Scientist: A lone asparagine sits among leucines and isoleucines on a helical face of our target, a Roadblock/LAMTOR2 domain-containing protein from a Patescibacteria bacterium. The binder is a nanobody, and both chains are numbered sequentially.

Target: MNQEAKEKKEKFQKIILSIITELIEPKKICVIVLANGRYVGIKTTEKDEEKLLKDGLFNNIKKTIVDISNKIYGKGTVTINLRGTF

Starting nanobody: QVQLVESGGGSAQPGGSLRLSCAVSGSISGILAMGWFRQAPGKQRELVARISSIGNVTNYADSVKGRFTISRDNGWNTVYLQSNSLKPEDSAVYYCNVRRFDYEELELYDYWGQGTQVTVSS

Here is the predicted structure of the unmutated complex.
Amino acid sequence: MNQEAKEKKEKFQKIILSIITELIEPKKICVIVLANGRYVGIKTTEKDEEKLLKDGLFNNIKKTIVDISNKIYGKGTVTINLRGTF
Amino acid sequence: QVQLVESGGGSAQPGGSLRLSCAVSGSISGILAMGWFRQAPGKQRELVARISSIGNVTNYADSVKGRFTISRDNGWNTVYLQSNSLKPEDSAVYYCNVRRFDYEELELYDYWGQGTQVTVSS
Repeated sequence: MNQEAKEKKEKFQKIILSIITELIEPKKICVIVLANGRYVGIKTTEKDEEKLLKDGLFNNIKKTIVDISNKIYGKGTVTINLRGTF
Repeated sequence: QVQLVESGGGSAQPGGSLRLSCAVSGSISGILAMGWFRQAPGKQRELVARISSIGNVTNYADSVKGRFTISRDNGWNTVYLQSNSLKPEDSAVYYCNVRRFDYEELELYDYWGQGTQVTVSS
């Protein structure tokens, strides 16, 4: 992975973490970005995952993540998954 | 690129109210959150209230829950803090904060105002 790709990945991960932290203040969270921004995996505690899924919040978060991914990486399909719990 | 101007600070008596305003100008696209922090002499700056653009989620410090209300206008040009039932321990410099994703530079920025003093007499 070249330096530019590493910087884009770290920037995108930091933005996603900032968004989620501000919304639910998770006790534990891990965000991974793969496939040149086309895959985002989020892992948190069971309780915090319930907060994310309540009232359509995660769907709104996904829309924002897709918009930001398109700006950083260009237009494309982005897969955003919850990857189990801690 | 973004300028923040706080207003509405000043003196109040215990049990009184103040409404703080923060006018946001410049490049306002990409705002992720707006909020208020405060710092009393000899203490660290602490979050008071934040409103996020996603789902309009609000967060409050435990010390102000039920007394303070954060709100914003529809255009994200102004964020407000309605501060009710004021106590002497609320005395501090209150800072407006905006977190923004700059779509042109592809960077995440925090912007801070210069602060406005709130003094609640004993």

Colleague: The structures are all computed, and so are the effects on binding; nothing is measured. Each trial makes one or more swaps in the template, the best design so far.

Scientist: Start with I54->Y in the binder's CDR2. The starting design has no reliable pose, so the isoleucine has no contacts to go by. Is this predicted to be bad news for binding?

Colleague: No, it's very good news, and this becomes the template. Y54 lies against target L57 and N60, hydrogen bonding to that asparagine. It probably gives the loop a foothold.

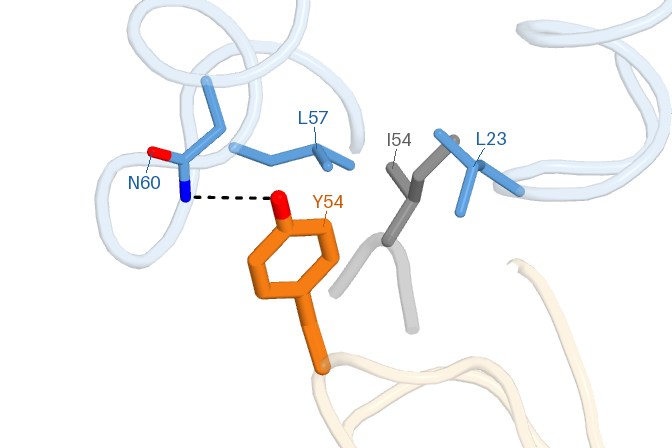
I54->Y near target L23, L57 and N60, with the old binder overlaid on the new pose, the old side chain gray, the new one orange and target residues blue. Throughout, dashed lines are the polar contacts of just the one model drawn; a bond that most other predictions lack is treated as absent in the text.

Scientist: Binder S52 and V57 only graze target L23, while F101 in CDR3 rests on I15, I19 and I68. True or false: S52->F, V57->R and F101->I together boost predicted affinity.

Colleague: True, it goes up, and all three carry forward. F52 covers target E22 and L23. R57 lies along target L57 and hydrogen bonds to N60 and the D55 backbone, while I101 keeps I15 and I68. The pose shifts: binder Y54 gains I19 and T64, and Y103 gains K71, though L32 and R50 lose their hold on E22. Fuller CDR2 contact may explain it, but this trial credits no single swap.

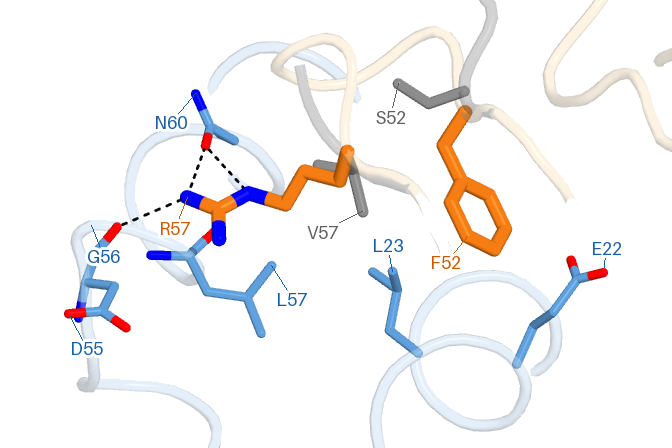
V57->R and S52->F near target E22, L23, D55, G56, L57 and N60, with the old binder overlaid.

Scientist: Binder G55 just brushes target N60. Does G55->R make the modelled binder stick better?

Colleague: No, it makes binding far worse, and no credible pose emerges. Perhaps there is little room here, or the loop needs a backbone shape that glycine adopts easily.

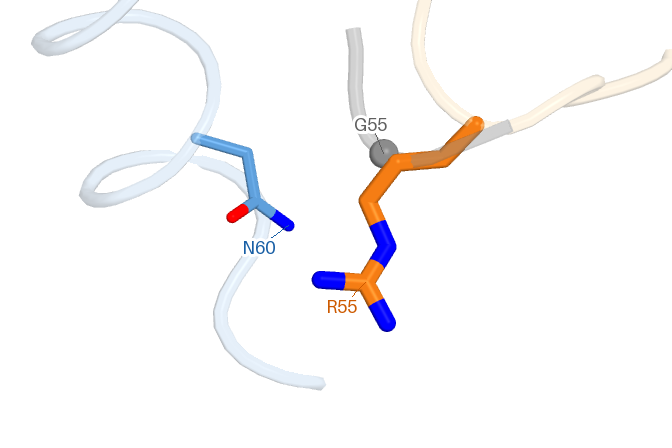
G55->R beside target N60.

Scientist: Binder Y54 now touches target I19, L23, N60 and T64. Is Y54->F a predicted upgrade?

Colleague: No, it's a sideways move, so the template keeps tyrosine. Phenylalanine meets the same residues, suggesting that the hydroxyl adds little in this pose.

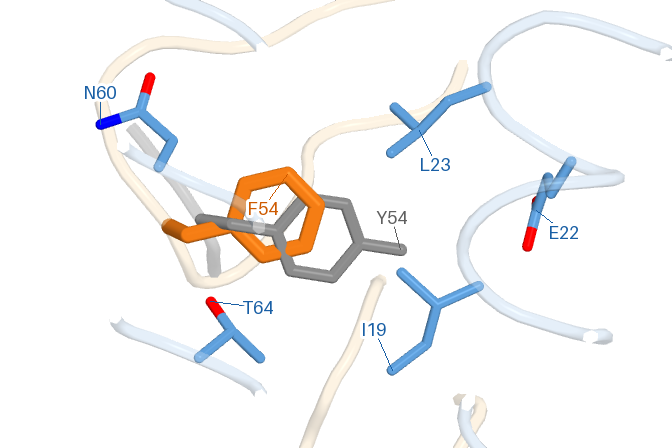
Y54->F among target I19, E22, L23, N60 and T64.

Scientist: Binder F52 covers target E22 and L23, L106 lies against K8, K11 and I72, and L108 touches I15. Give me a call on F52->N, L106->E and L108->D: keep, cut or indifferent?

Colleague: Cut; predicted binding worsens sharply. N52 hydrogen bonds to the target's E22 backbone, E106 forms a salt bridge with K11, and D108 hydrogen bonds to S18. But the pose moves, and binder Y54 leaves I19, N60 and T64. The new polar bonds apparently don't repay the lost hydrophobic contact, since polar groups must shed water to form them.

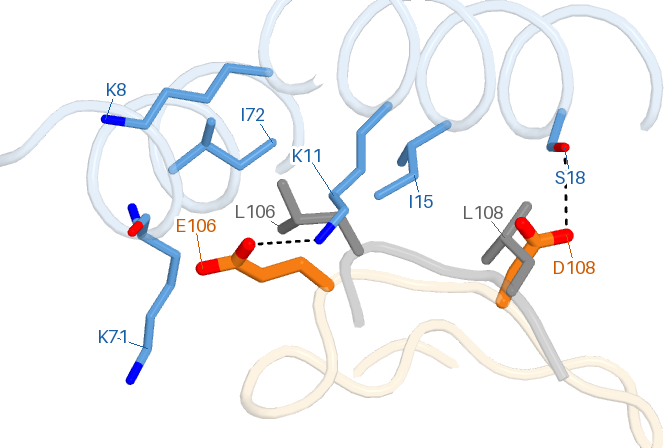
L106->E and L108->D near target K8, K11, I15, S18, K71 and I72.

Scientist: Is Y54->D, replacing the ring that meets target I19, L23, N60 and T64, bad news in the model?

Colleague: Yes, binding weakens. Aspartate finds no lasting partner, the pose shifts, and binder R57 lets go of target D55 and L57. A short, charged side chain seems ill suited to this largely nonpolar patch.

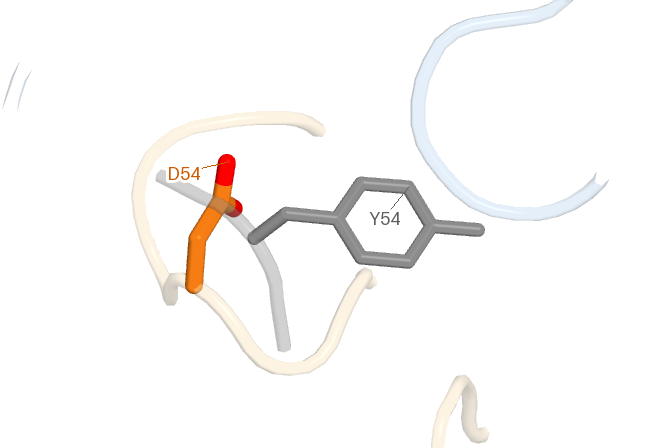
Y54->D with the old binder overlaid and no target residue close enough to draw.

Scientist: Binder E107 forms a salt bridge with target K11. True or false: E107->F raises the computed affinity.

Colleague: False; it goes down. The ring still leans on K11, but that contact probably can't replace the attraction between opposite charges.

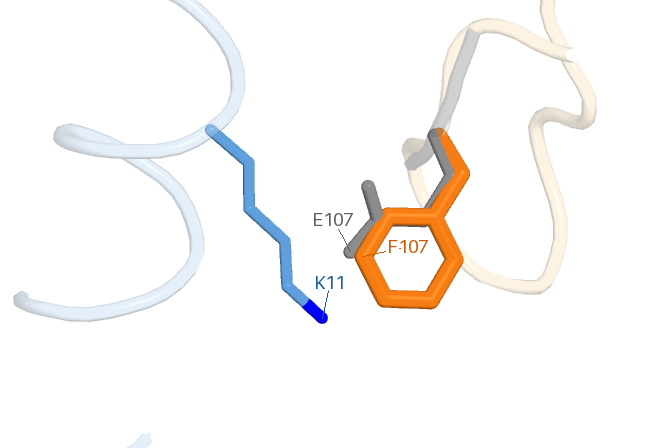
E107->F beside target K11.

Scientist: Does F52->S, restoring serine where the binder's ring covers target E22 and L23, improve predicted binding?

Colleague: No, it makes it much worse. Serine hardly reaches L23 and the pose changes. Binder R57 loses both hydrogen bonds, and I101 leaves target I68. This isolates F52 as important to the template, probably because its bulk also positions the rest of the interface.

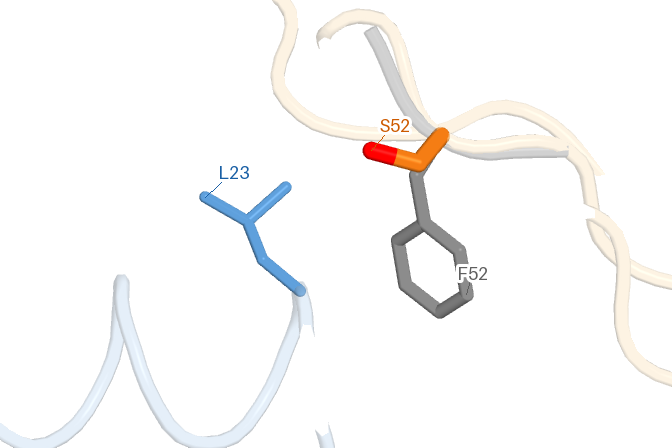
F52->S near target L23, with the old binder overlaid.

Scientist: In CDR3, R99 lies against target E22 in a salt bridge, the E105 backbone hydrogen bonds to K11, and L108 touches I15. Are R99->Y, E105->H and L108->F an upgrade?

Colleague: No, they're a large predicted downgrade, with no dependable pose. Losing the charge pair or crowding target I15 could each matter, but the causes can't be separated.

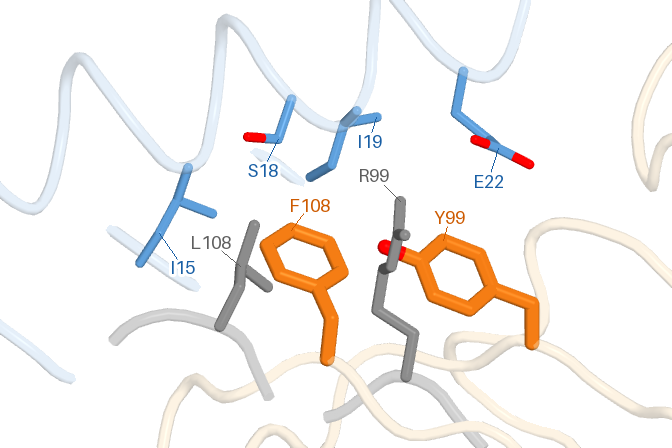
L108->F and R99->Y near target I15, S18, I19 and E22.

Scientist: Binder Y54 sits on target I19, L23, N60 and T64, I101 on I15 and I68, and Y103 on I68, K71 and I72. What's your call on Y54->I, I101->L and Y103->R?

Colleague: Cut; predicted binding is far worse, and the model can't place the binder with confidence. Arginine might be repelled by target K71, but with three swaps and no contacts to inspect, that's a guess.

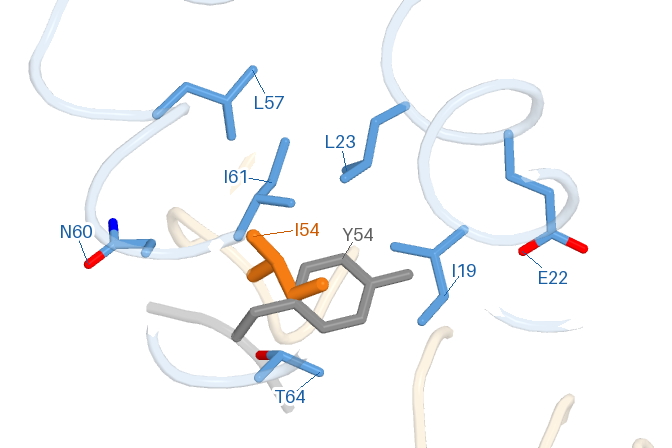
Y54->I among target I19, E22, L23, L57, N60, I61 and T64.

Scientist: Would G55->K, at the glycine skimming target N60, be bad news for predicted binding?

Colleague: Yes, very bad. As with arginine, no convincing pose remains. Both are long and positive, so size, charge or the loss of glycine's flexibility could be responsible.

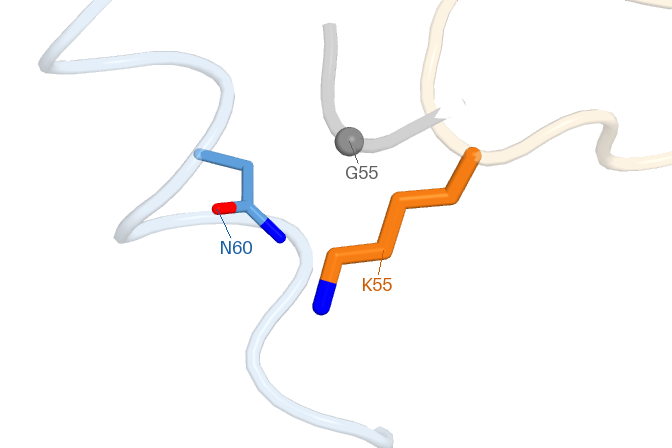
G55->K beside target N60.

Scientist: Take Y54->W, N59->D and R99->D. The tyrosine has its patch of target I19, L23, N60 and T64, binder N59 grazes target E22, and R99 pairs with that glutamate. True or false: predicted affinity rises.

Colleague: False; it falls a long way. W54 touches N60 and hydrogen bonds to T64, but loses I19 and L23. D59 has no stable contact, and D99 puts a negative charge near target E22. Binder F52 also leaves E22, and R57 loses its hydrogen bonds. Repulsion is a plausible cause, though tryptophan's bulk may contribute.

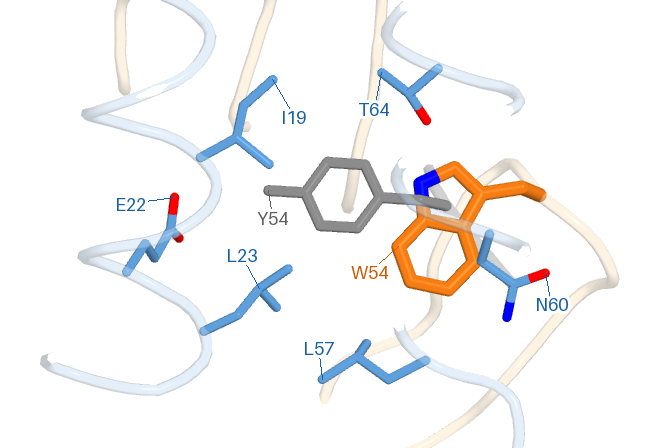
Y54->W among target I19, E22, L23, L57, N60 and T64.

Scientist: Does Y54->V alone, on that same patch, make the modelled binder stick better?

Colleague: Yes, it improves binding and becomes the template. Valine keeps target L23, N60 and T64, and trades I19 for I61. So the position doesn't require a ring, and a compact hydrophobic group may nestle more closely against the helix.

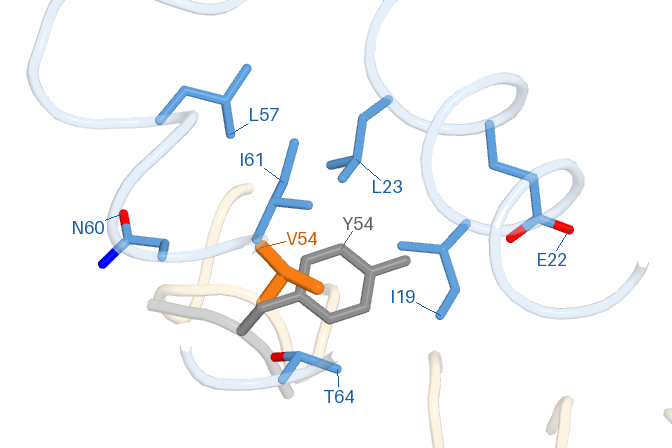
Y54->V among target I19, E22, L23, L57, N60, I61 and T64.

Scientist: Binder V54 now meets target L23, N60, I61 and T64, I101 meets I15 and I68, and L106 meets K8, K11 and I72. Are V54->I, I101->Y and L106->F a predicted upgrade?

Colleague: No, a steep downgrade. I54 keeps valine's partners, but Y101 holds only I68, and F106 trades K8 for I15. Binder Y103 loses I72, L108 loses I15, and R57 loses its bond to N60. The new rings may crowd CDR3, although the isoleucine can't be cleared.

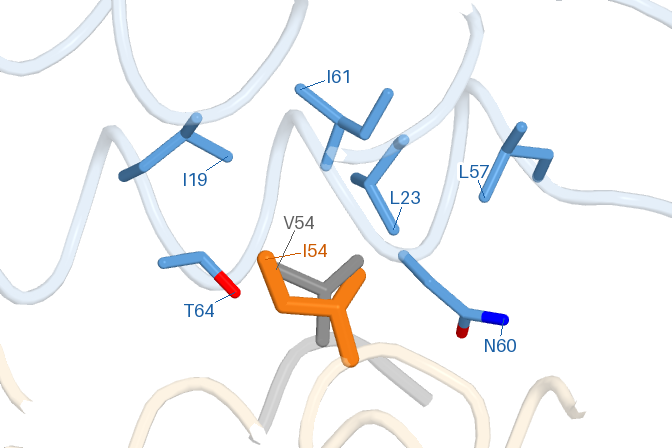
V54->I among target I19, L23, L57, N60, I61 and T64.

Scientist: Keep, cut or indifferent on G55->Y, where the glycine has only slight contact with target N60?

Colleague: Cut; predicted binding worsens greatly, even though the ring rests against N60. Tyrosine is neutral, so charge alone can't explain all three replacements. Tight space or a need for glycine's backbone freedom fits them better.

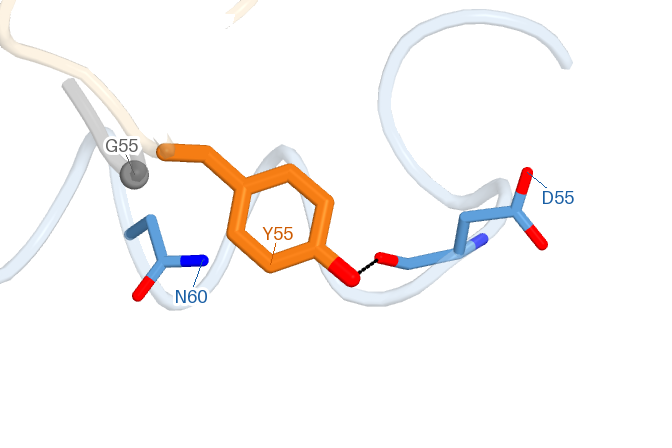
G55->Y near target D55 and N60.

Scientist: Binder Y109 in CDR3 makes no lasting contact with the target. Is Y109->Q bad news in the predictions?

Colleague: Yes, binding weakens. Glutamine has no steady partner either. Binder I101 gains target I19, L108 gains S18, and E104 forms a salt bridge with K71, but V54 loses T64 and R57 loses both hydrogen bonds. Direct contacts don't explain this; the tyrosine may support the loop's shape.

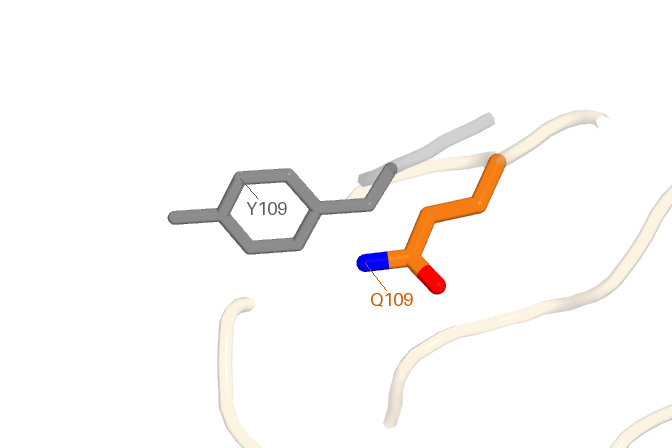
Y109->Q, with no target residue close enough to draw.

Scientist: Which design is best overall?

Colleague: The template carrying S52->F, I54->V, V57->R and F101->I. It has a confidently modelled interface and is predicted to bind far better than the start.

Final nanobody: QVQLVESGGGSAQPGGSLRLSCAVSGSISGILAMGWFRQAPGKQRELVARIFSVGNRTNYADSVKGRFTISRDNGWNTVYLQSNSLKPEDSAVYYCNVRRIDYEELELYDYWGQGTQVTVSS

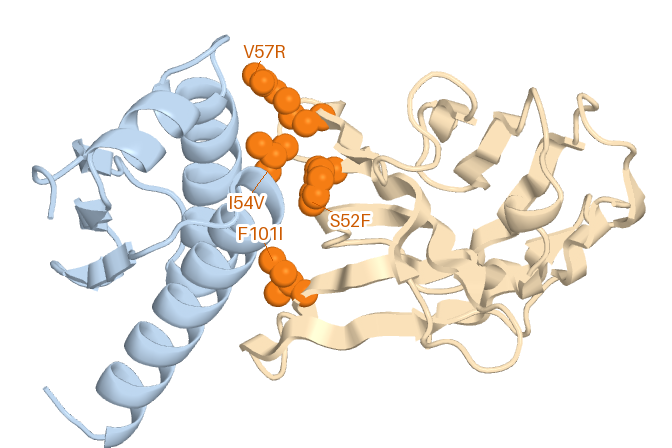
The final complex, with the target pale blue, the binder pale orange and side chains that differ from the start as orange spheres.

Scientist: So what does this target want from a binder?

Colleague: The predictions favor hydrophobic contact along its helices, with matched charges alongside. In CDR2, that means a ring at 52 over target E22 and L23, and an uncharged side chain at 54 against L23, N60, I61 and T64, with valine the best tried. Glycine stays at 55, and R57 reaches target N60 and the D55 backbone.

In CDR3, binder I101, Y103, L106 and L108 cover the surface around target I15, I68 and I72, while L32 from CDR1 touches I19. Binder R99 pairs with target E22, and E107 with K11. The cases for 52, 54, 55 and 107 rest on single swaps; the others are less certain, coming from contacts and combined swaps.

The predictions argue against small polar residues at 52, aspartate at 54, large side chains at 55 and giving up the acid at 107. More tentatively, they disfavor an acid facing target E22 and extra rings in CDR3. They also favor keeping binder Y109, even though it has no steady hold on the target.